Designing a nanobody against a Bacteroides KilA-N domain protein

This site on a KilA-N domain protein from Bacteroides poses a mixed chemical problem. Its strands and loops present greasy side chains alongside charged groups and exposed backbone. A binder has to cover the nonpolar surface without burying polar atoms that have no partner.

Target sequence: MAELRILDFNGTQVSFVVGGRTVLVCVSELSKSLTKAQQPSRWLATKQAKELIRQISQMKRIQVESLVNVRHGGVINGTWMYAEVAVAYAKWLSPEIGKNCSEGIKEVIGVKTSK

Starting nanobody: QVQLQESGGGLVQAGGSLRLSCAASGSLDSFYFVGWYRQAPGKQRELVAVIVGGGTRYADSVKGRFTISRDNAKNTVYLQMDSLRPEDTAVYYCNAADIFDPKADYWGQGTQVTVSS

The two are predicted to dock like this:
Amino acid sequence: MAELRILDFNGTQVSFVVGGRTVLVCVSELSKSLTKAQQPSRWLATKQAKELIRQISQMKRIQVESLVNVRHGGVINGTWMYAEVAVAYAKWLSPEIGKNCSEGIKEVIGVKTSK
Amino acid sequence: QVQLQESGGGLVQAGGSLRLSCAASGSLDSFYFVGWYRQAPGKQRELVAVIVGGGTRYADSVKGRFTISRDNAKNTVYLQMDSLRPEDTAVYYCNAADIFDPKADYWGQGTQVTVSS
């Protein structure tokens, strides 16, 4: 059963979807007040991001297309990344954003497991 | 295949209230993202509200005035619209989607809401 969790990082609200063992992070919300050069599409175009995503895909046996979802025009809107990919993007933005993303993932998983 | 049908639209004076309903032909339990979009003539569609499980999210323009809710037993999602303004005039569409399956993305045909001054 998927569940939407919204966490606040210094006034920036970020959406997480928790479904089973899967956590997706709406990373376009992490970057919405940042520069054009910091948007998810710019990181995704880098050689480093492509190599990392390929490695995660191989290790987890999850197709690249499932690790990064770009949705718009509906109730699912934005760039959604699987947790490990989202953390890498967040760290690329800054150490602080990376820490917040990692802590957010732990918080949403901890709430599910503590029941 | 899920079919969505909106109802409850109509003409209302500014400051009034309407309640929209989105009835699904099948179970909504498999679609945790359900919500409302609106489109006024000559404008782009905009998200109004979404409900996922127990979580809700609203457009800034409707916060405090609109409330989304869900009745899984009736396979229906509601949008309670209070303190209506002429700028809320639009066709309101229900959307249900599965974040894990891009092909599972269903829309209703829409219901007109007209708010007169």
């Amino acid at each position: 059963m998927a569940e939407l969790r919204i966490l606040d990082f210094n006034g920036t609200q970020v959406s997480f979807v928790v479904g089973g063992r899967t956590v997706l992070v709406c990373v376009s919300e992490l970057s919405k007040s940042l520069t054009k050069a910091q948007q998810p599409s710019r990181w995704l175009a880098t050689k480093q991001a492509k190599e990392l995503i390929r490695q995660i895909s191989q290790m987890k046996r999850i197709q690249v297309e499932s690790l990064v979802n770009v949705r718009h025009g509906g109730v699912i809107n934005g760039t959604w990344m699987y947790a490990e990919v989202a953390v890498a993007y967040a760290k690329w933005l800054s150490p602080e954003i990376g820490k917040n993303c990692s802590e957010g993932i732990k918080e949403v998983i901890g709430v599910k497991t503590s029941k | 295949q899920v079919q969505l049908q909106e109802s409850g639209g109509g003409l209302v004076q500014a400051g009034g209230s309407l309640r929209l309903s989105c009835a699904a032909s099948g179970s909504l339990d498999s679609f945790y993202f359900v919500g409302w979009y609106r489109q006024a003539p000559g404008k782009q569609r905009e998200l109004v509200a979404v409900i996922v499980g127990g979580g809700t999210r609203y457009a800034d323009s409707v916060k405090g005035r609109f409330t989304i809710s869900r009745d899984n037993a009736k396979n229906t999602v509601y949008l309670q619209m209070d303190s209506l303004r002429p700028e809320d005039t639009a066709v309101y569409y229900c959307n249900a989607a599965d974040i894990f399956d891009p092909k599972a993305d269903y829309w209703g045909q829409g219901t007109q809401v007209t708010v007169s001054s």

All structures and outcomes here are predictions from a model, and none has been checked by experiment. Numbering runs sequentially along each chain rather than by an antibody scheme. Each trial mutates the nanobody and is compared with the parent, the best design up to that point.

At the start, the nanobody's CDR1 lies against target Met1, Ala2 and Val17, and CDR2 reaches target Leu4, Ile6 and Glu29. CDR3 covers a hydrophobic patch around target Leu24, while framework and CDR residues together surround the target loop from Gly73 to Ile76.

1. What happens with I99Y and P102D in CDR3? The variant is a poorer predicted binder and has no reliable pose. The parent's Ile99 nestles among target Val17, Leu24, Ile76 and Trp80, whereas Pro102 only grazes target Arg71. Tyrosine may fit the patch badly, though the loss of proline's stiffness could also matter.

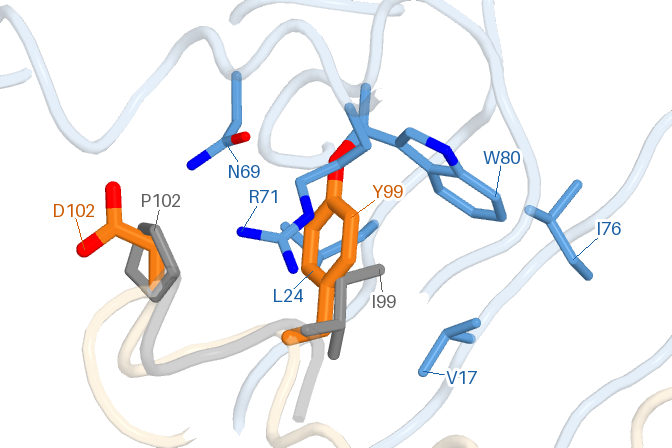
I99Y and P102D near target Val17, Leu24, Arg71, Ile76 and Trp80, with old side chains gray, new ones orange and target residues blue. The close-ups each come from a single predicted structure, whose polar contacts are dashed; a bond that most other predictions lack is treated as absent in the text.

2. How do F33T, R57M, N95D and A97G fare, spread across the three CDRs? They are computed to be strongly unfavorable, and the model cannot place the variant with confidence. Methionine cannot reproduce Arg57's salt bridge to target Glu29. The other mutations shrink or charge side chains that touch target Val75 or Ile76, so several causes are plausible.

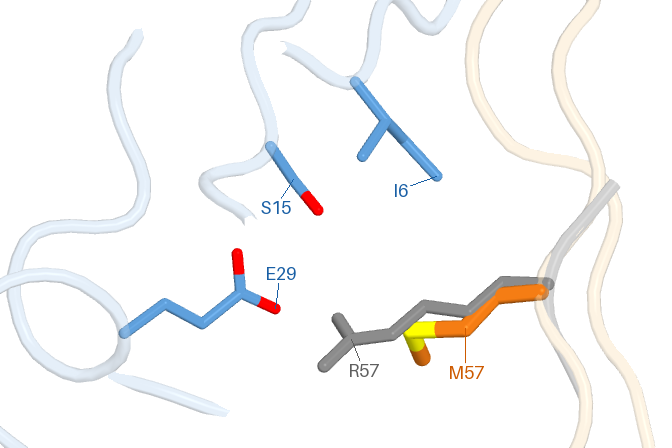
R57M laid onto the parent's pose, with target Ile6, Ser15 and Glu29.

3. What about Y32H, V52I, R57W and I99F? This is a much poorer predicted binder, with an uncertain placement. In the parent, Tyr32 rests against target Met1 and Ala2, and Val52 against target Leu4. Positions 52, 57 and 99 all grow, and Arg57's charge disappears, so crowding or the missing salt bridge could be responsible.

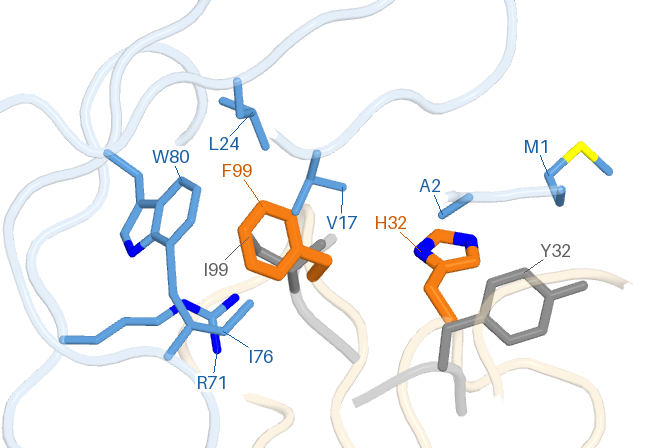
I99F and Y32H with target Met1, Ala2, Val17, Leu24 and Ile76.

4. What do N95L and A97V do at the base of CDR3? The pair is computed to be very unfavorable and yields no dependable pose. Asn95 hydrogen-bonds to the backbone of target Val75, which leucine's side chain cannot do. Valine also adds bulk where Ala97 already meets target Ile76. A greasy surface does not necessarily reward greasier partners.

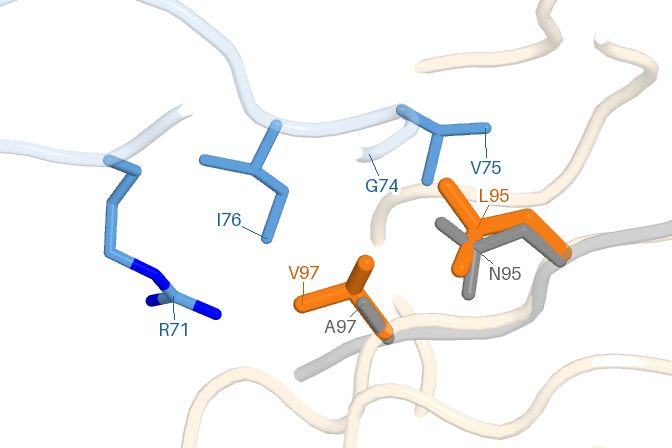
A97V and N95L laid onto the parent's pose, beside target Gly74, Val75 and Ile76.

5. How does Y32F in CDR1 combine with P102N in CDR3? A poorer predicted binder results, with its position unresolved. Phenylalanine retains the ring that lay against target Met1 and Ala2, and Pro102 had little contact to lose. The contacts offer no clear explanation.

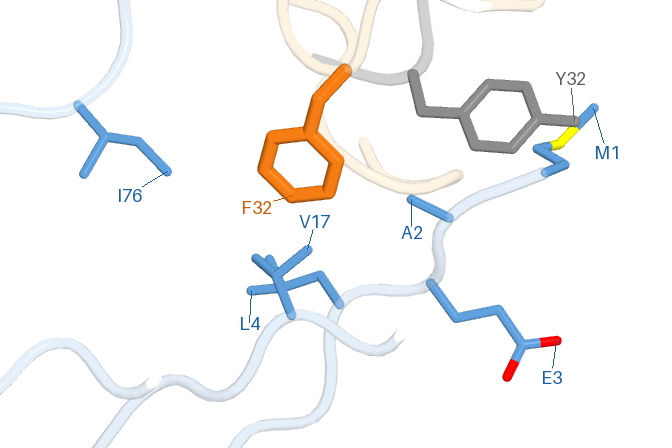
Y32F with target Met1, Ala2, Glu3 and Leu4.

6. What does Y32D do alone? It is computed to be unfavorable, and no trustworthy pose emerges. A short, charged side chain replaces the ring covering target Met1 and Ala2. This parent may depend on that contact to hold CDR1 in place.

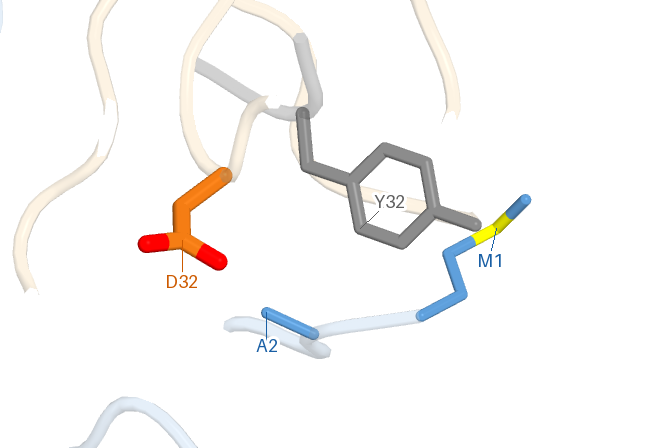
Y32D beside target Met1 and Ala2.

7. And F33N, one position along? This too is a poorer predicted binder that the model cannot dock convincingly. Phe33 spans target Val17, Val75 and Ile76. Asparagine is smaller and polar, and probably covers these nonpolar side chains poorly.

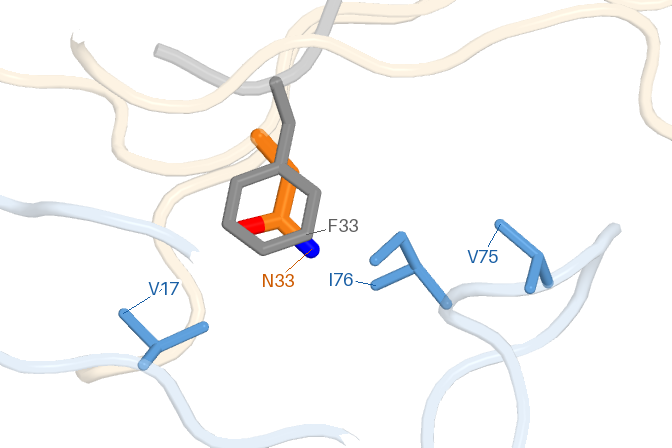
F33N with target Val17, Val75 and Ile76.

8. What follows from Y32H, V50T, R57L and N95Y together? The set is computed to be highly unfavorable, leaving the pose in doubt. Threonine puts a hydroxyl where Val50 touches target Val75. Arg57's salt bridge and Asn95's hydrogen-bonding amide are removed as well, and the effects cannot be separated.

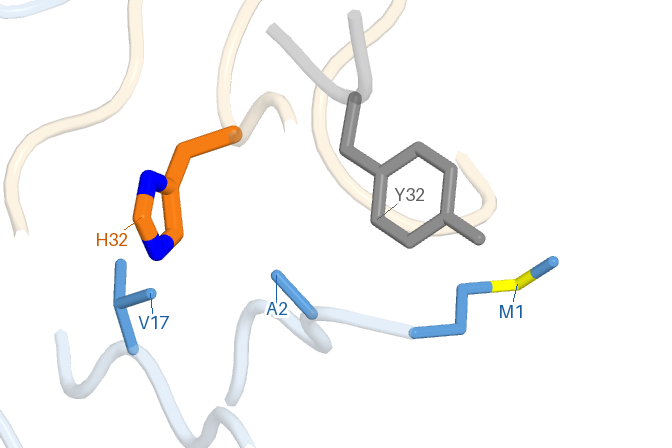
Y32H near target Met1, Ala2 and Val17.

9. How do N95M and P102D perform in CDR3? They give a far poorer predicted binder without a settled pose. Methionine's side chain cannot donate the hydrogen bond that Asn95 makes to the backbone of target Val75. That loss is a reasonable suspect, but P102D may contribute.

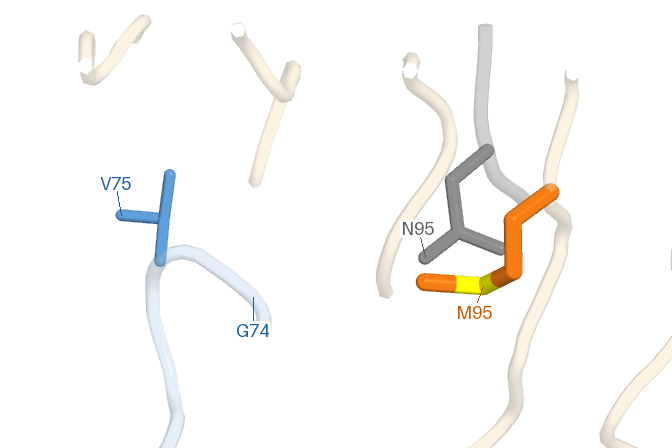
N95M beside target Gly74 and Val75.

10. What comes of F31I, V52A, G54S and D98N? The combination is computed to be favorable and becomes the parent. Where Val52 leaned on target Leu4, Ala52 forms a backbone-to-backbone hydrogen bond with it. Ser54 adds hydrogen bonding to target Glu3, which Gly54 did not steadily contact. Asn98 makes a backbone hydrogen bond with target Arg71, which Asp98 only brushed. Position 31 has no steady contact before or after. The new polar pairing plausibly explains the gain, although no single mutation can be credited.

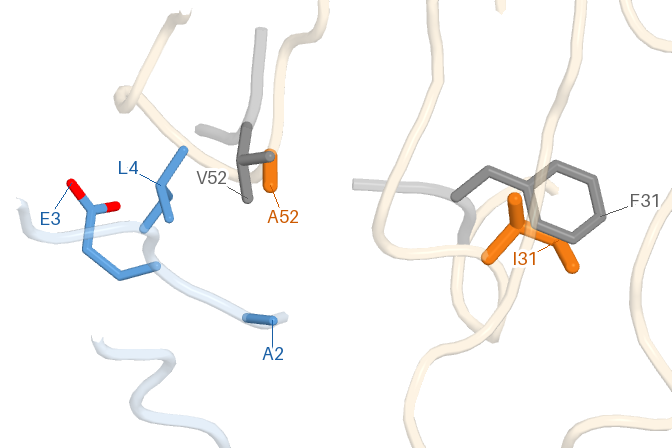
V52A and F31I with target Ala2, Glu3 and Leu4.

11. What is the effect of L28I in CDR1 with F100Y in CDR3? The result is a better predicted binder, and both mutations are carried forward. Phe100 touched target Gly19, Thr22 and Leu24, while Tyr100 keeps only Leu24. Position 28 remains without a steady contact. Elsewhere, the nanobody's Asp105 gains a salt bridge to target Arg71, so the benefit may come indirectly from a shift in CDR3.

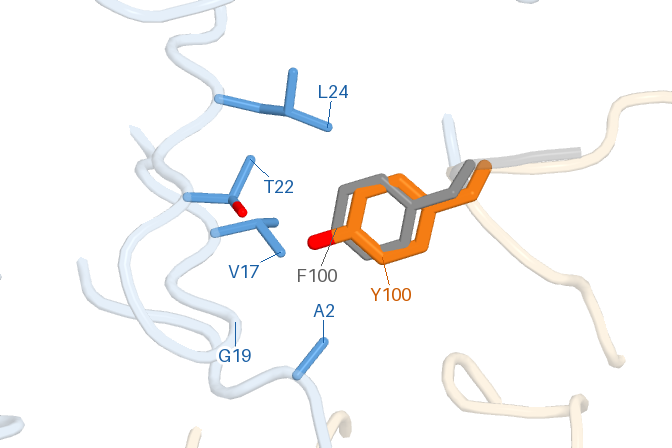
F100Y with target Val17, Gly19, Thr22 and Leu24.

12. What does G35A do at the end of CDR1? One added methyl group is computed to be strongly unfavorable. Both glycine and alanine only skim target Val75, but their neighbors change. Phe33 gains contact with target Val75 while Leu47 loses it, and Ala97 and Ile99 both lose target Ile76. The methyl probably disturbs the seating of the target loop.

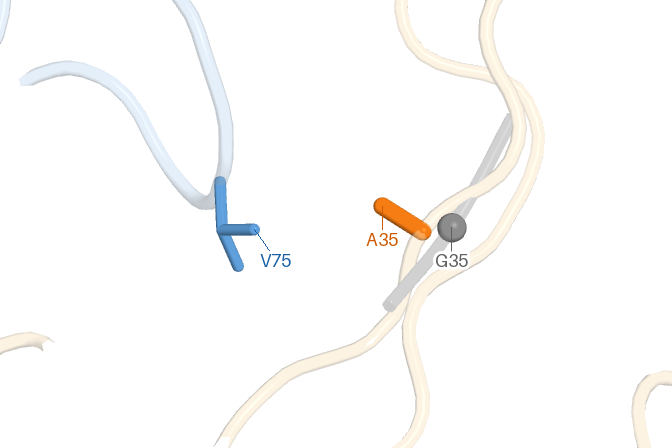
G35A beside target Val75.

13. What about D101T in CDR3? The variant is a poorer predicted binder. Asp101 lightly touches target Arg71, whereas Thr101 has no steady contact, and Phe33's new contact with target Leu4 does not compensate. The negative charge may help near the arginine or support the loop's shape.

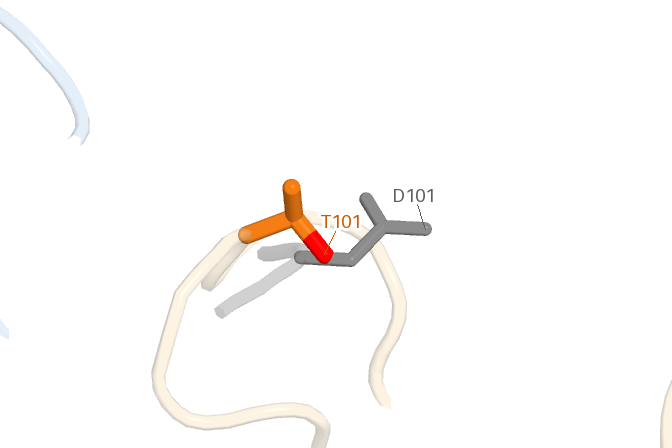
D101T, with no target residue close enough to be drawn.

14. How do F33L and A104P fare? Predicted binding is essentially unchanged, so the parent stays. Leu33 keeps target Val17 and trades Ile76 for Val75, while Pro104 gives up alanine's faint touch on target Arg71. Nearby, Tyr37 shifts from target Gly73 toward Val75 and Val50 gains target Ile76, but Tyr32 loses target Met1 and Leu47 loses target Val75. Gains and losses appear to cancel.

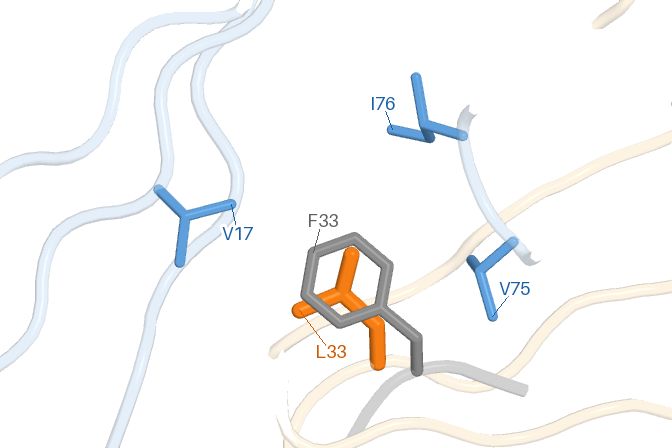
F33L with target Val17, Val75 and Ile76.

15. What happens with V34M, R57S, A97V and I99W? Together they are computed to be very unfavorable, with no credible pose. Arg57 in this parent touches target Ile6, hydrogen-bonds to target Ser15 and pairs with target Glu29, a span that serine cannot cover. The other mutations add bulk near target Val75 and Ile76 and may crowd that loop.

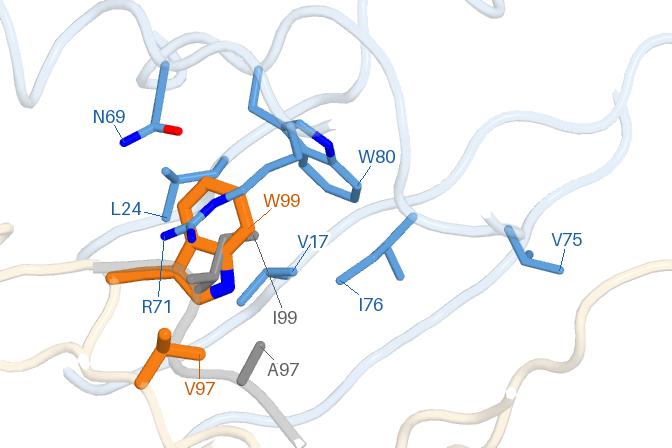
I99W and A97V with target Val17, Leu24, Val75, Ile76 and Trp80.

16. What do Y32F, A52N, S54G and N98S produce? They make a much poorer predicted binder whose placement is unclear. Positions 52, 54 and 98 hydrogen-bond to target Leu4, Glu3 and Arg71, respectively. Glycine removes Ser54's hydroxyl, and the other changes could disturb the backbone pairing, but none is isolated.

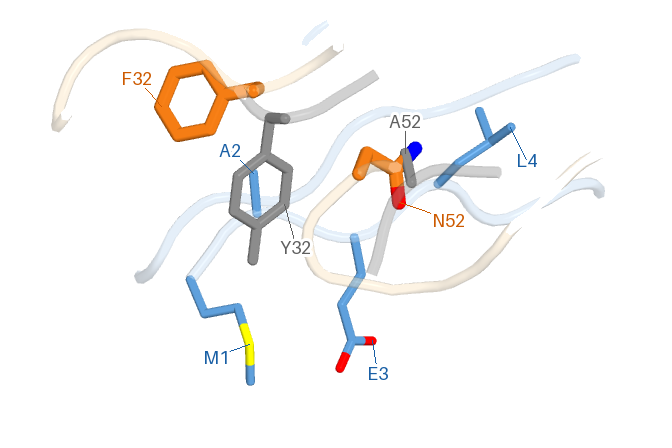
Y32F and A52N with target Met1, Ala2, Glu3 and Leu4.

17. What does Y32D do in the present parent? Here it is computed to be favorable, and it is kept. Asp32 retains target Ala2 but lets go of Met1. Phe33 gains target Leu4 and Tyr37 gains target Val75, while Asp105 loses its salt bridge to target Arg71. The same mutation was unfavorable in trial 6. Perhaps the CDR2 hydrogen bonds acquired since then secure this end of the target, making the ring dispensable and letting its neighbors settle closer.

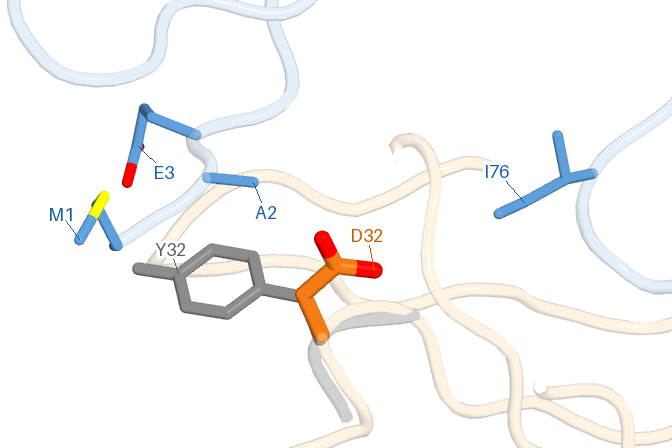
Y32D with target Met1, Ala2, Glu3 and Ile76.

18. What about A52L in CDR2 with A104G in CDR3? The variant is a far poorer predicted binder. Leu52 preserves the backbone bond to target Leu4 and adds contact with target Ala2, Glu3, Leu4 and Val17, but Asp32 loses target Ala2. Gly104 drops alanine's slight contact with target Arg71. Leucine may crowd the site, or glycine may loosen CDR3. More contact need not mean better predicted binding.

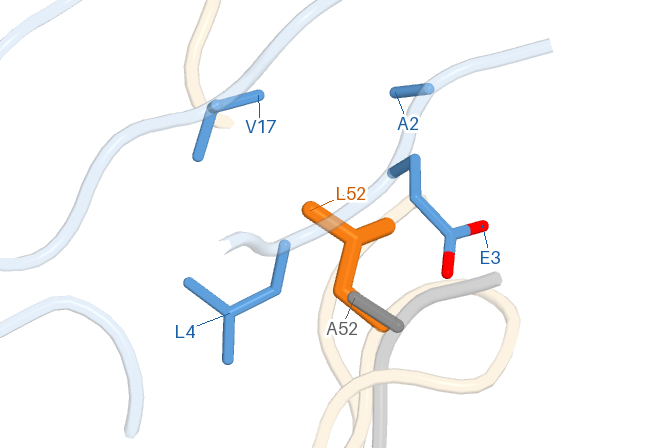
A52L with target Ala2, Glu3, Leu4 and Val17.

The best design comes from trial 17 and carries L28I, F31I, Y32D, V52A, G54S, D98N and F100Y. It is a far better predicted binder than the start, with a confidently modelled interface.

Final nanobody: QVQLQESGGGLVQAGGSLRLSCAASGSIDSIDFVGWYRQAPGKQRELVAVIAGSGTRYADSVKGRFTISRDNAKNTVYLQMDSLRPEDTAVYYCNAANIYDPKADYWGQGTQVTVSS

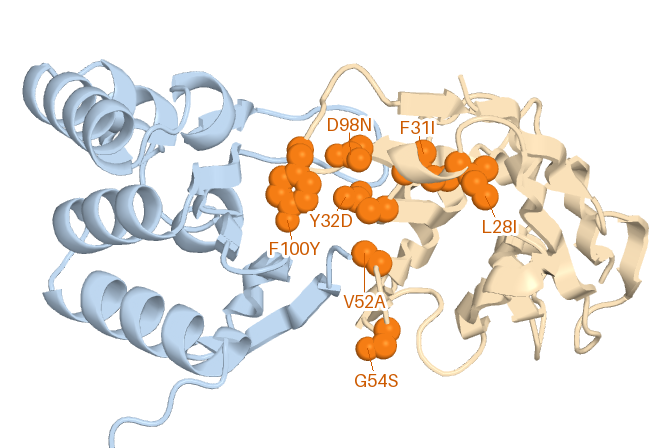
The whole final complex, with the target pale blue, the nanobody pale orange and side chains that differ from the start as orange spheres.

The predictions favor a close-fitting hydrophobic center bordered by hydrogen bonds. The nanobody's Ile99 fills the patch of target Val17, Leu24, Ile76 and Trp80, with Tyr100 beside it. Position 33 favors a sizeable nonpolar side chain, with leucine tolerated in one pairing. Tyr37, Leu47, Val50, Ala97 and Trp107 enclose the target loop from Gly73 to Ile76, where Gly35 appears to leave needed room.

Among the polar contacts, the favored design keeps Asn95 bonded to the backbone of target Val75 and a long, positive Arg57 reaching target Ser15 and Glu29. Small residues at positions 52 to 54 hydrogen-bond along target Ala2 to Leu4, and the backbones of Asn98 and Ile99 engage target Arg71, with Asp101 nearby. Aspartate at position 32 is favored only in the later background.

The single mutations argue against enlarging Gly35, putting a small polar residue at 33 or swapping Asp101 for threonine. The predictions also discourage replacing Arg57 or Asn95, adding bulk at 52 or 97, and placing an aromatic ring at 99, though that evidence comes only from combined mutations.